Reading an Interface One Substitution at a Time: A Nanobody Against the Exonuclease VII Small Subunit

The target is the small subunit of exodeoxyribonuclease 7 from Oxynema, the partner of a larger subunit in a bacterial DNA-degrading enzyme. The binder is a nanobody, a single antibody domain that reaches its target mainly through three loops, CDR1, CDR2 and CDR3.

Target sequence: MSAAQPIDHNRPPHESFPPDWSYEETVDKVEEIIEQVESGNLELSEIFDQFAIAVEYLHQCETFLSDKKQKMGLLVETLNDRPLEFEF

Starting nanobody sequence: QVQLQESGGGLVQAGGSLRLSCAASGGTSSIERMGWFRQAPGKEREFVAASDVYSDRTYYADSVRGRFTISRDNAKNTVYLEMNSLKPEDTAVYYCAAKTILLFSSRPGAYEIFWGQGTQVTVSS

Co-folded model of the target and the binder:
């Protein structure tokens, strides 16, 4: 949460997740959205809005996992002295 | 566009209580967190408390923990700040803030913050 600005126009483009971002918290938010949709209390337009938000949270999770997979590959390269090879 | 309207500020004696309200309107489906900041004269705006929309998590500055309670009513898109055991150093303009998700951005986690116009809280000794 930004403390200093009315609108955080100064945040740099994302190169890594902010220190307070959490994968587990983001999954919890998706689960809460699913519960609300499954409750049957939302109108159709509200369901679409909730779906869009859940998709954004899932995209954040996917990006985090992709970043960790890439870092794991770099660690293997360091240990093995050979570059990773792509094969069809 | 999200618009925020604060209410409930005023003058109170030290040790007293106030309840602030902040109602959000316009484009509110993308709000993921609502909260409060405050700014005393000559000081920088500081965080007070926040509540997540899509979880039960709440957050407090150390200076208010145990004295202030944040809550929200999702049906009304409204967040409340109950302020108890008020001290003269709590005197400030209190601003409501809403953190919104920027959907369909190429950058995951992109967001905007919207602010209210503020409500004055004055605690006299």
């Amino acid at each position: 949460m930004s403390a200093a600005q009315p609108i955080d126009h100064n945040r740099p483009p994302h190169e890594s997740f902010p220190p307070d971002w959490s994968y587990e918290e983001t999954v919890d938010k998706v689960e809460e959205i699913i519960e609300q949709v499954e409750s049957g209390n939302l109108e159709l337009s509200e369901i679409f809005d909730q779906f869009a938000i859940a998709v954004e949270y899932l995209h954040q999770c996917e990006t985090f996992l992709s970043d960790k997979k890439q870092k794991m590959g770099l660690l293997v390269e360091t240990l093995n002295d050979r570059p990773l090879e792509f094969e069809f | 566009q999200v618009q925020l309207q604060e209410s409930g500020g005023g003058l109170v004696q030290a040790g007293g209580s106030l309840r602030l309200s902040c109602a959000a309107s316009g484009g509110t489906s993308s709000i993921e967190r609502m909260g409060w900041f405050r700014q005393a004269p000559g000081k920088e705006r500081e965080f007070v408390a926040a509540s997540d929309v899509y979880s039960d998590r709440t957050y407090y500055a150390d200076s208010v923990r145990g004295r202030f309670t944040i809550s929200r009513d999702n049906a009304k898109n409204t967040v409340y700040l109950e302020m108890n055991s008020l001290k003269p150093e709590d005197t400030a303009v209190y601003y409501c803030a809403a953190k919104t998700i920027l959907l369909f951005s190429s950058r995951p986690g992109a967001y905007e913050i919207f602010w209210g116009q503020g409500t004055q809280v004055t605690v006299s000794s």

Every structure, contact and ranking below is a model's prediction, not a laboratory measurement. Residues are numbered sequentially along each chain as shown, not by an antibody numbering scheme.

The site on the target combines two helical stretches with a loop. One helix offers E25, D28, K29, E32 and I33; the other offers D49, Q50, A52, I53, E56, Y57, Q60 and T63. The loop before the first helix supplies E15, F17, P18, P19 and W21. The surface is therefore a mixture: a greasy patch around A52, I53 and Y57, a rim rich in acids, and one prominent lysine, K29.

In the starting model, binder residue S29 in CDR1 hydrogen-bonds to target D49, and E32 to target Y57. Y54 in CDR2 lies across K29, I33, I53 and Y57, while R57 pairs with E25. In CDR3, I101 and L103 cover the greasy patch. One feature looks awkward: binder R33 sits close to target K29, positive beside positive.

Each mutant below is built from the best design so far and compared with it. At the outset, that is the starting nanobody.

1. The first mutant carries R57→P in CDR2 and F114→M in CDR3. Given this pair, the variant is expected to fall short of the best design so far in binding the target. R57 packs against target E25 and forms a salt bridge with it, whereas F114 has no lasting contact. The model offers no trustworthy placement for either new side chain. Proline carries no charge, so loss of the pairing with E25 may contribute, but the two substitutions are not separated. The starting design is kept.

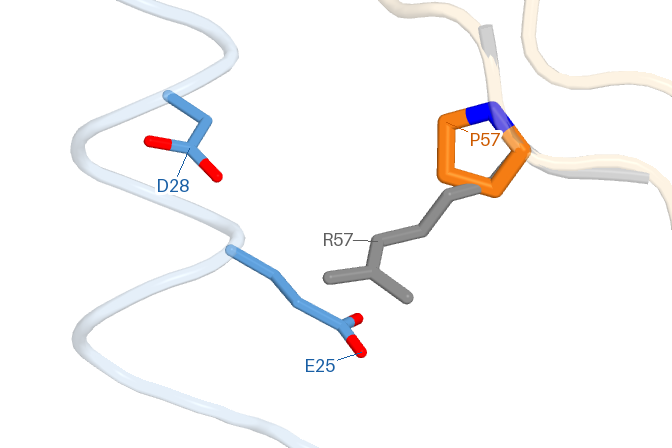
Close-up of R57→P laid onto the earlier design's pose, with the old side chain in gray, the new one in orange and target residues E25 and D28 in blue. The close-ups each come from a single predicted structure, whose polar contacts are dashed; the text follows the consensus of the predictions, so the two can differ.

2. The next mutant combines R57→H in CDR2 with Y111→K in CDR3. Once both are made, the predicted interaction with the target is severely undermined. Before the change, R57 holds E25 through charge and Y111 packs on target D8; afterwards neither position is placed reliably. Histidine is a less dependable positive charge than arginine, which may weaken the link to E25. How much of the large loss belongs to Y111→K cannot be told. The starting design stays in place.

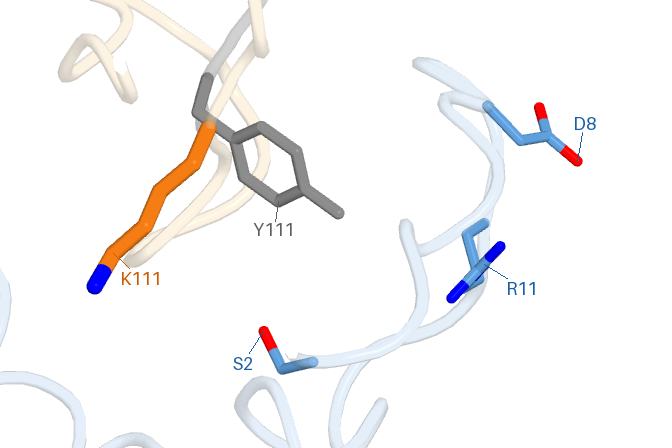
Close-up of Y111→K with target residues S2, D8 and R11.

3. Here two CDR3 residues change together, I101→W and G109→K. The outcome for this mutant is that it is predicted to bind the target far worse. I101 packs on I53, E56 and Y57 of the target, and the backbone of G109 hydrogen-bonds to R11 and E56. The new side chains have no reliable modelled position. Both are much larger than those they replace, so crowding is a plausible cause, though the pair leaves open which one matters more. The starting design is again retained.

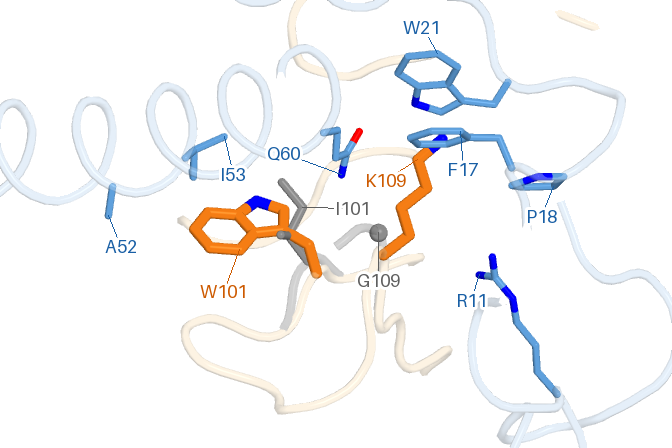
Close-up of I101→W and G109→K laid onto the earlier design's pose, with target residues R11, F17, P18, W21, A52, I53 and Q60.

4. A single substitution in CDR3 follows, R107→F. The binder bearing it is predicted to engage the target about as tightly as the best design so far does. R107 has no lasting contact with the target, while F107 packs on E15. Nearby, P108 gains contact with F17, and I113 with I7. These additions bring no predicted advantage; perhaps an aromatic ring gains little from an acidic neighbor such as E15. With no improvement, the starting design is not replaced.

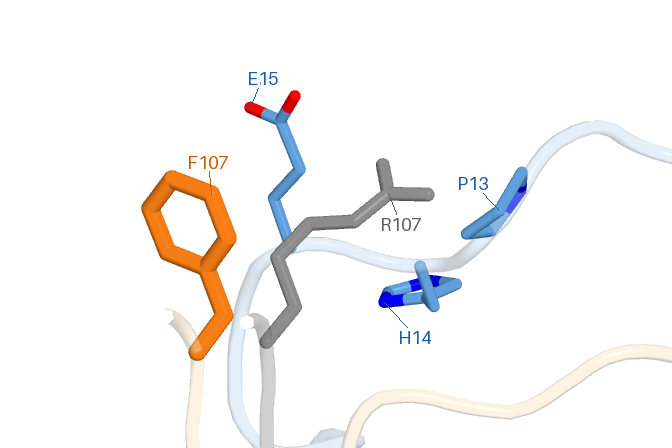
Close-up of R107→F with target residues P13, H14 and E15.

5. This mutant changes two CDR2 residues, S55→D and R57→H. Given the pair, the variant is expected to fall short of the best design so far. S55 makes no steady contact, but R57 has its salt bridge with E25. Neither replacement is placed with confidence. The pair makes this stretch of the loop less positive, which may suit the target's acidic E25 poorly, although the share of each substitution is unknown. The starting design carries on.

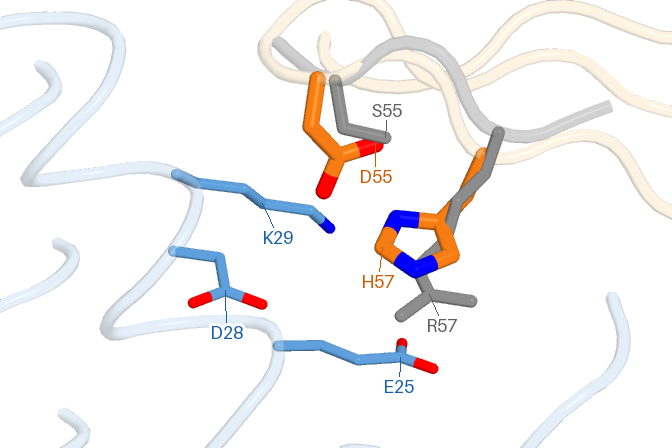
Close-up of R57→H and S55→D with target residues E25, D28 and K29.

6. Now R33→Y is made alone in CDR1. Once it is in place, the interaction with the target is predicted to be strengthened. The old arginine lies near K29, a pairing of like charges. Y33 instead hydrogen-bonds to K29 and packs on F17. The pose shifts as well: F37 reaches F17, and D52 both packs on K29 and forms a salt bridge with it. Removing a positive charge from beside a lysine is the likeliest reason for the gain. This mutant becomes the best design so far, and Y33 is carried forward.

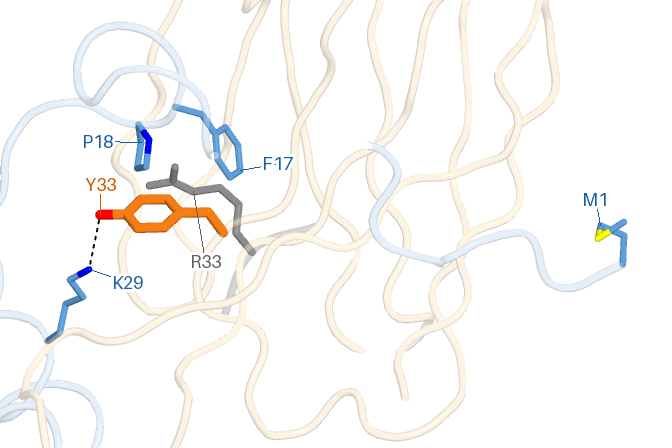
Close-up of R33→Y with target residues M1, F17, P18 and K29.

7. Starting from the Y33 design, this mutant pairs Y54→W in CDR2 with K99→V in CDR3. It is predicted to bind the target far worse. Y54 spreads over K29, I33, I53 and Y57, and K99 packs on F17. Neither new side chain receives a dependable placement. Tryptophan is bulkier than tyrosine and valine has no charge, so either could be at fault, and the pair does not say which. The Y33 design remains the best so far.

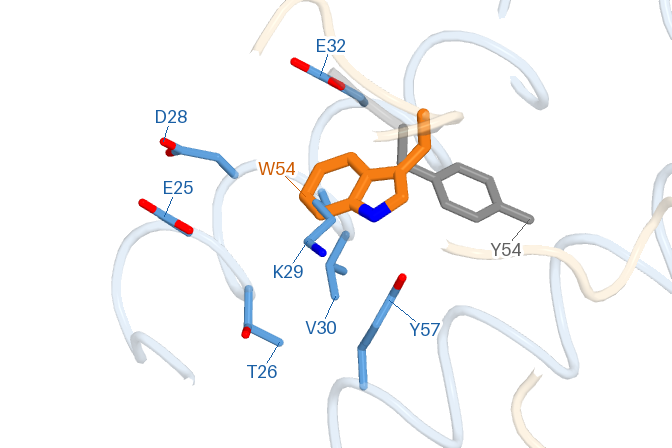
Close-up of Y54→W laid onto the earlier design's pose, with target residues E25, T26, D28, K29, V30, E32 and Y57.

8. Y54→P tests the same CDR2 position by itself. The binder bearing it is predicted to engage the target less tightly than the best design so far does. All of Y54's packing on K29, I33, I53 and Y57 vanishes, and P54 finds no lasting contact of its own. In the shifted pose E32 packs on Y57, but I101 loses I53 and P108 loses Q60. Proline is small and has no aromatic ring, so it probably cannot cover the area that tyrosine did. Y54 is retained.

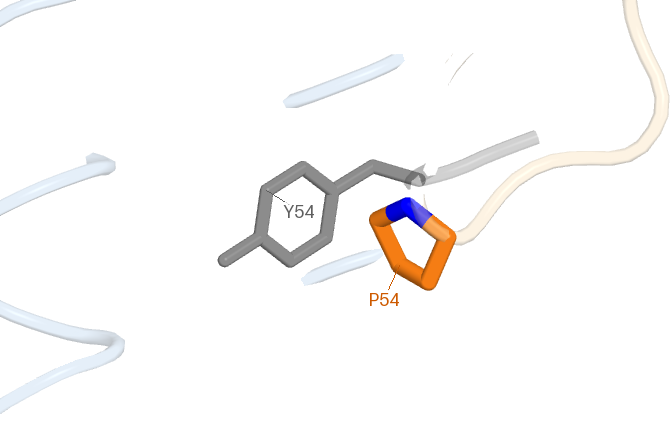
Close-up of Y54→P with the old binder laid onto the new pose; no target residue is close enough to be drawn.

9. This mutant joins S55→N in CDR2 to K99→S in CDR3. Given the two, the variant is expected to fall far short of the best design so far. In that design the backbone of S55 hydrogen-bonds to E32, and K99 packs on F17. Neither replacement can be placed confidently. Serine is much shorter than lysine and may not reach F17, but the effect of S55→N is mixed in with it. Neither substitution is kept.

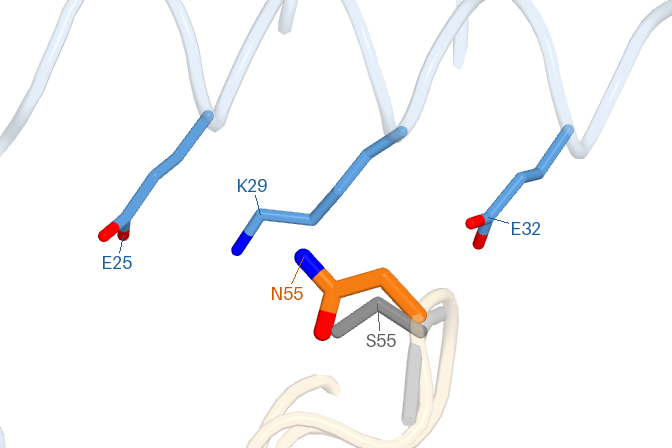
Close-up of S55→N laid onto the earlier design's pose, with target residues E25, K29 and E32.

10. Y59→S in CDR2 and F114→S in CDR3 are made together. With them, the predicted interaction with the target is undermined. Y59 packs on P19 and hydrogen-bonds to E25; S59 merely grazes P18. F114 has no steady contact either before or after. The pose moves, E44 gains a hydrogen bond to H14, and D52 no longer packs on K29. The small serine at position 59 is a reasonable suspect, but the pair does not prove it. The Y33 design still stands.

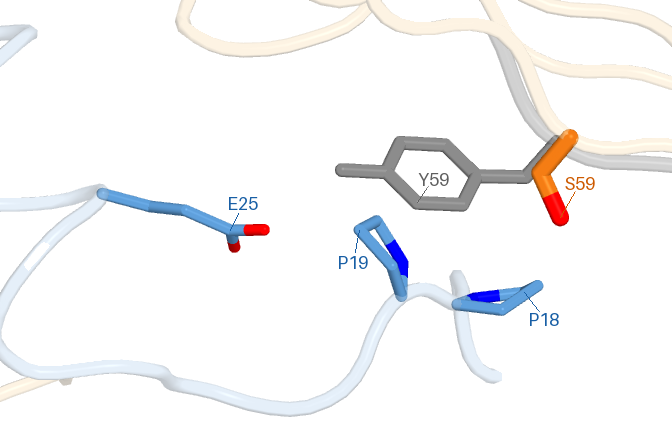
Close-up of Y59→S with target residues P18, P19 and E25.

11. Two CDR3 substitutions come next, K99→R and I101→P. The resulting mutant is predicted to bind the target better. R99 keeps the packing on F17 and adds side-chain hydrogen bonds to the backbone of F17 and P19. P101 still packs on I53 and Y57 but gives up E56. The pose shifts: the backbone of S29 bonds to Q50, Y33 packs on K29 and R45 packs on E15, while Y54 loses I53 and Y57. Arginine's greater capacity for hydrogen bonding may help, though the pair shares the credit. Both substitutions are carried forward with Y33 as the best design so far.

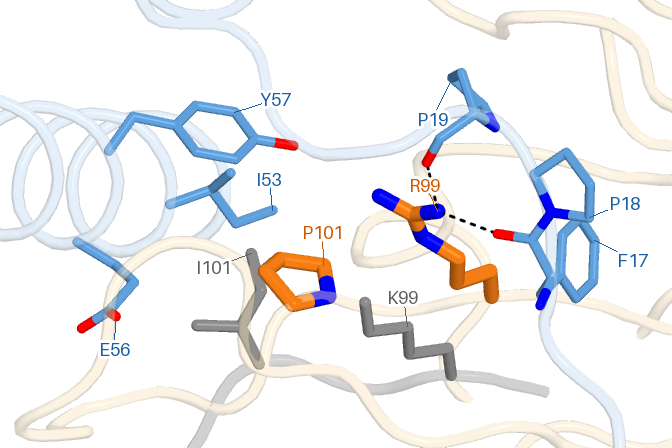
Close-up of I101→P and K99→R with target residues F17, P18, P19, I53, E56 and Y57.

12. On this new background, Y33→R in CDR1 is combined with L103→R in CDR3. The binder bearing both is predicted to engage the target far less tightly than the best design so far does. Y33 packs on F17, P19 and K29 and hydrogen-bonds to K29; L103 packs on A52, I53 and E56. No trustworthy position emerges for either arginine. One would place positive charge near K29 and the other a charge over greasy residues, both unfavorable in principle, but their effects are entangled. Y33 and L103 stay.

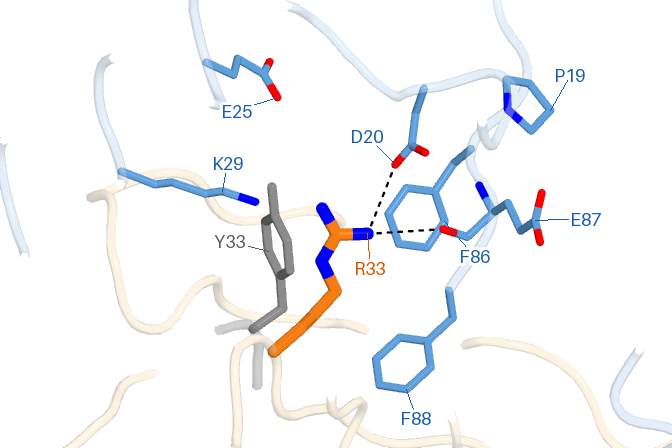
Close-up of Y33→R with target residues P19, D20, E25, K29, F86, E87 and F88.

13. G109→S and I113→F, both in CDR3, make up this mutant. Given them, the variant is expected to fall far short of the best design so far. The contacts at the changed sites hardly predict that: S109, like G109, only brushes the target, and F113 keeps F17 while adding P12 and P13. Elsewhere, Y33 no longer packs on K29, nor R45 on E15. Those losses accompany the drop, but do not fully explain it. G109 and I113 are kept.

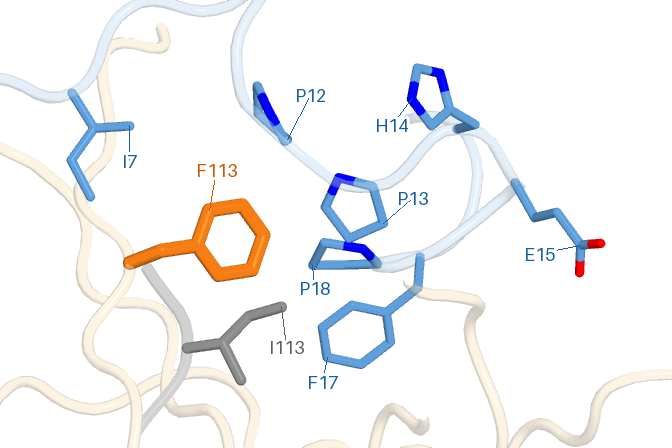
Close-up of I113→F with target residues I7, P12, P13, H14, E15, F17 and P18.

14. L103→P is a lone substitution in CDR3. Once it is made, the predicted interaction with the target is severely undermined. L103 packs on A52, I53 and E56; P103 holds on to A52 alone. In the altered pose Y54 gains Q50 and Y57, but Y33 loses P19 and K29, and R45 loses E15. Proline's smaller side chain probably fills the greasy patch less well than leucine's. L103 is retained.

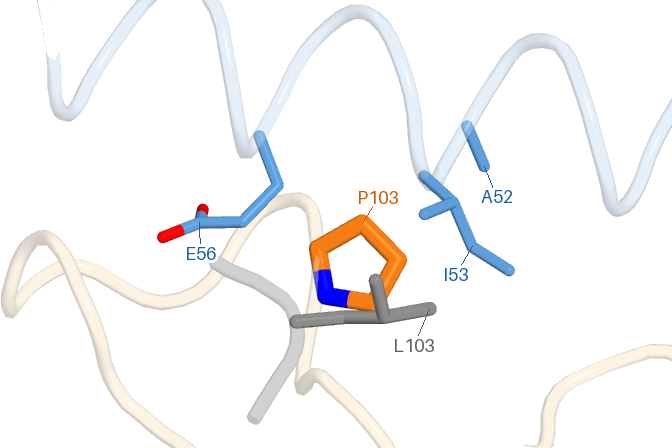
Close-up of L103→P with target residues A52, I53 and E56.

15. Y33→R now appears alone in CDR1. The mutant is predicted to bind the target far worse. R33 does form a salt bridge with target D20, yet it again lies near K29, and R99 also draws close to that lysine. The packing of F37 on F17 and of R45 on E15 is lost, as is the backbone bond from S29 to Q50. Repulsion between like charges probably outweighs the new salt bridge. Y33 stays in the best design so far.

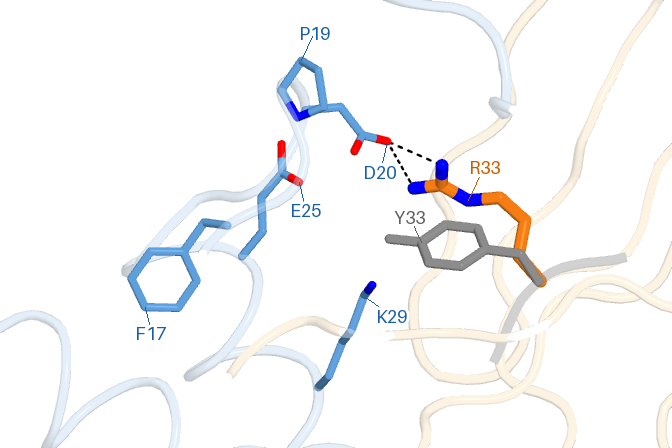
Close-up of Y33→R with target residues F17, P19, D20, E25 and K29.

16. This mutant couples Y54→H in CDR2 with R107→L in CDR3. The binder bearing both is predicted to engage the target far less tightly than the best design so far does. H54 keeps its packing on K29 and I33 and its hydrogen bond to Q50, but loses E32. L107 only skims I7, where R107 packed. D52 also gives up its salt bridge with K29, and R45 its packing on E15. Histidine's smaller ring may cover less surface, but the pair is unresolved. Neither change is adopted.

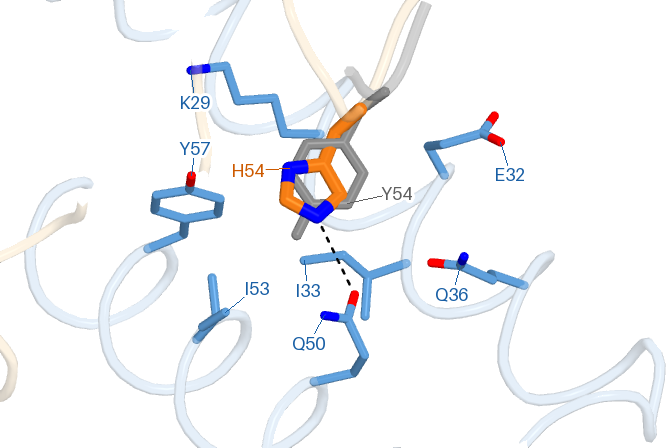
Close-up of Y54→H with target residues K29, E32, I33, Q36, Q50, I53 and Y57.

17. L102→Y alters a CDR3 residue at the edge of the interface. Given this substitution, the variant is expected to fall short of the best design so far. Both the old leucine and the new tyrosine make only slight contact with E56, and P108 even gains packing on H59. The contacts therefore do not account for the loss. L102 is retained.

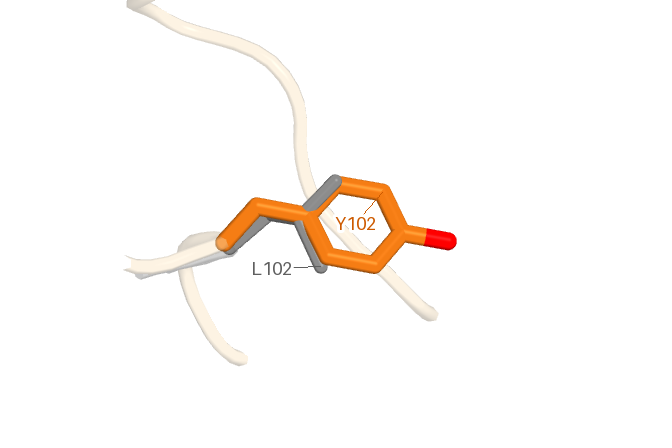
Close-up of L102→Y; no target residue is close enough to be drawn.

18. A50→M enlarges a CDR2 side chain facing the loop. Once it is made, the predicted interaction with the target is severely undermined. A50 packs on F17, and so does M50, so that contact survives. The pose nevertheless shifts: Y33 loses its packing on K29, R45 its packing on E15, and Y59 its hydrogen bond to E25. Methionine is considerably larger than alanine, and the extra bulk may push neighbors out of place. A50 is kept.

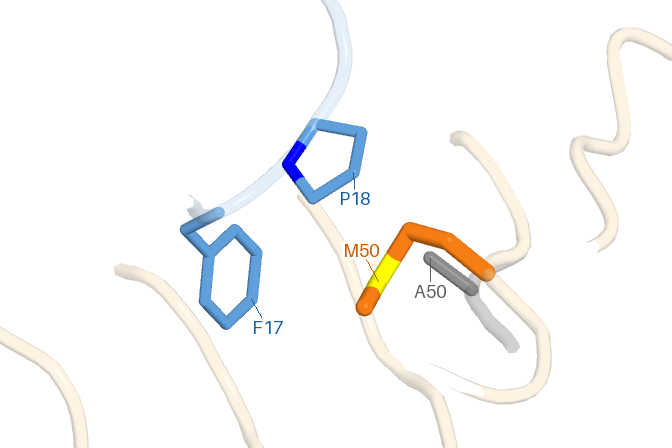
Close-up of A50→M with target residues F17 and P18.

The best design overall is therefore the mutant of paragraph 11, which differs from the starting nanobody by R33→Y, K99→R and I101→P. It is predicted to bind far better than the start, with moderate confidence in its modelled interface.

Final nanobody sequence: QVQLQESGGGLVQAGGSLRLSCAASGGTSSIEYMGWFRQAPGKEREFVAASDVYSDRTYYADSVRGRFTISRDNAKNTVYLEMNSLKPEDTAVYYCAARTPLLFSSRPGAYEIFWGQGTQVTVSS

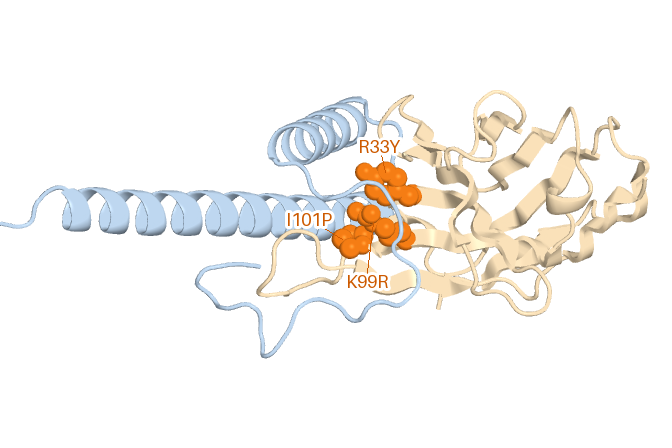
The whole final complex, with the target in pale blue, the binder in pale orange and the side chains that differ from the start as orange spheres.

What does this target want from a binder? The clearest lesson concerns K29. At binder position 33 the predictions favor tyrosine, which can pack and hydrogen-bond there, over arginine, which is disfavored even when it finds an acidic partner in D20. Nearby, an acid at position 52 suits the same lysine.

The greasy patch of A52 and I53 favors leucine at position 103; proline alone is predicted to be much worse, and arginine fares badly in a pair. Position 54 favors a broad aromatic side chain. Proline alone is worse there, while tryptophan and histidine lose only in company, so the case for tyrosine over other rings is weaker. Position 101 accepts proline alongside R99, whereas tryptophan appears only in a losing pair.

Around F17, the predictions favor a small residue at position 50 and a long, positively charged one at 99. Arginine's advantage over lysine there is inseparable from P101, and valine and serine are likewise tested only in pairs. The acidic rim at E25 and D28 seems to suit arginine at position 57, and tyrosine at 59 also reaches E25, but every change at either position came with another.

Position 107 tolerates phenylalanine in the starting design without benefit. Position 102 is a caution: tyrosine is predicted to be worse there for no visible reason. More broadly, added contacts do not guarantee a better prediction. What the predictions favor is matching charge to charge, keeping the greasy patch covered, and avoiding both positive charge beside K29 and extra bulk against F17 at position 50.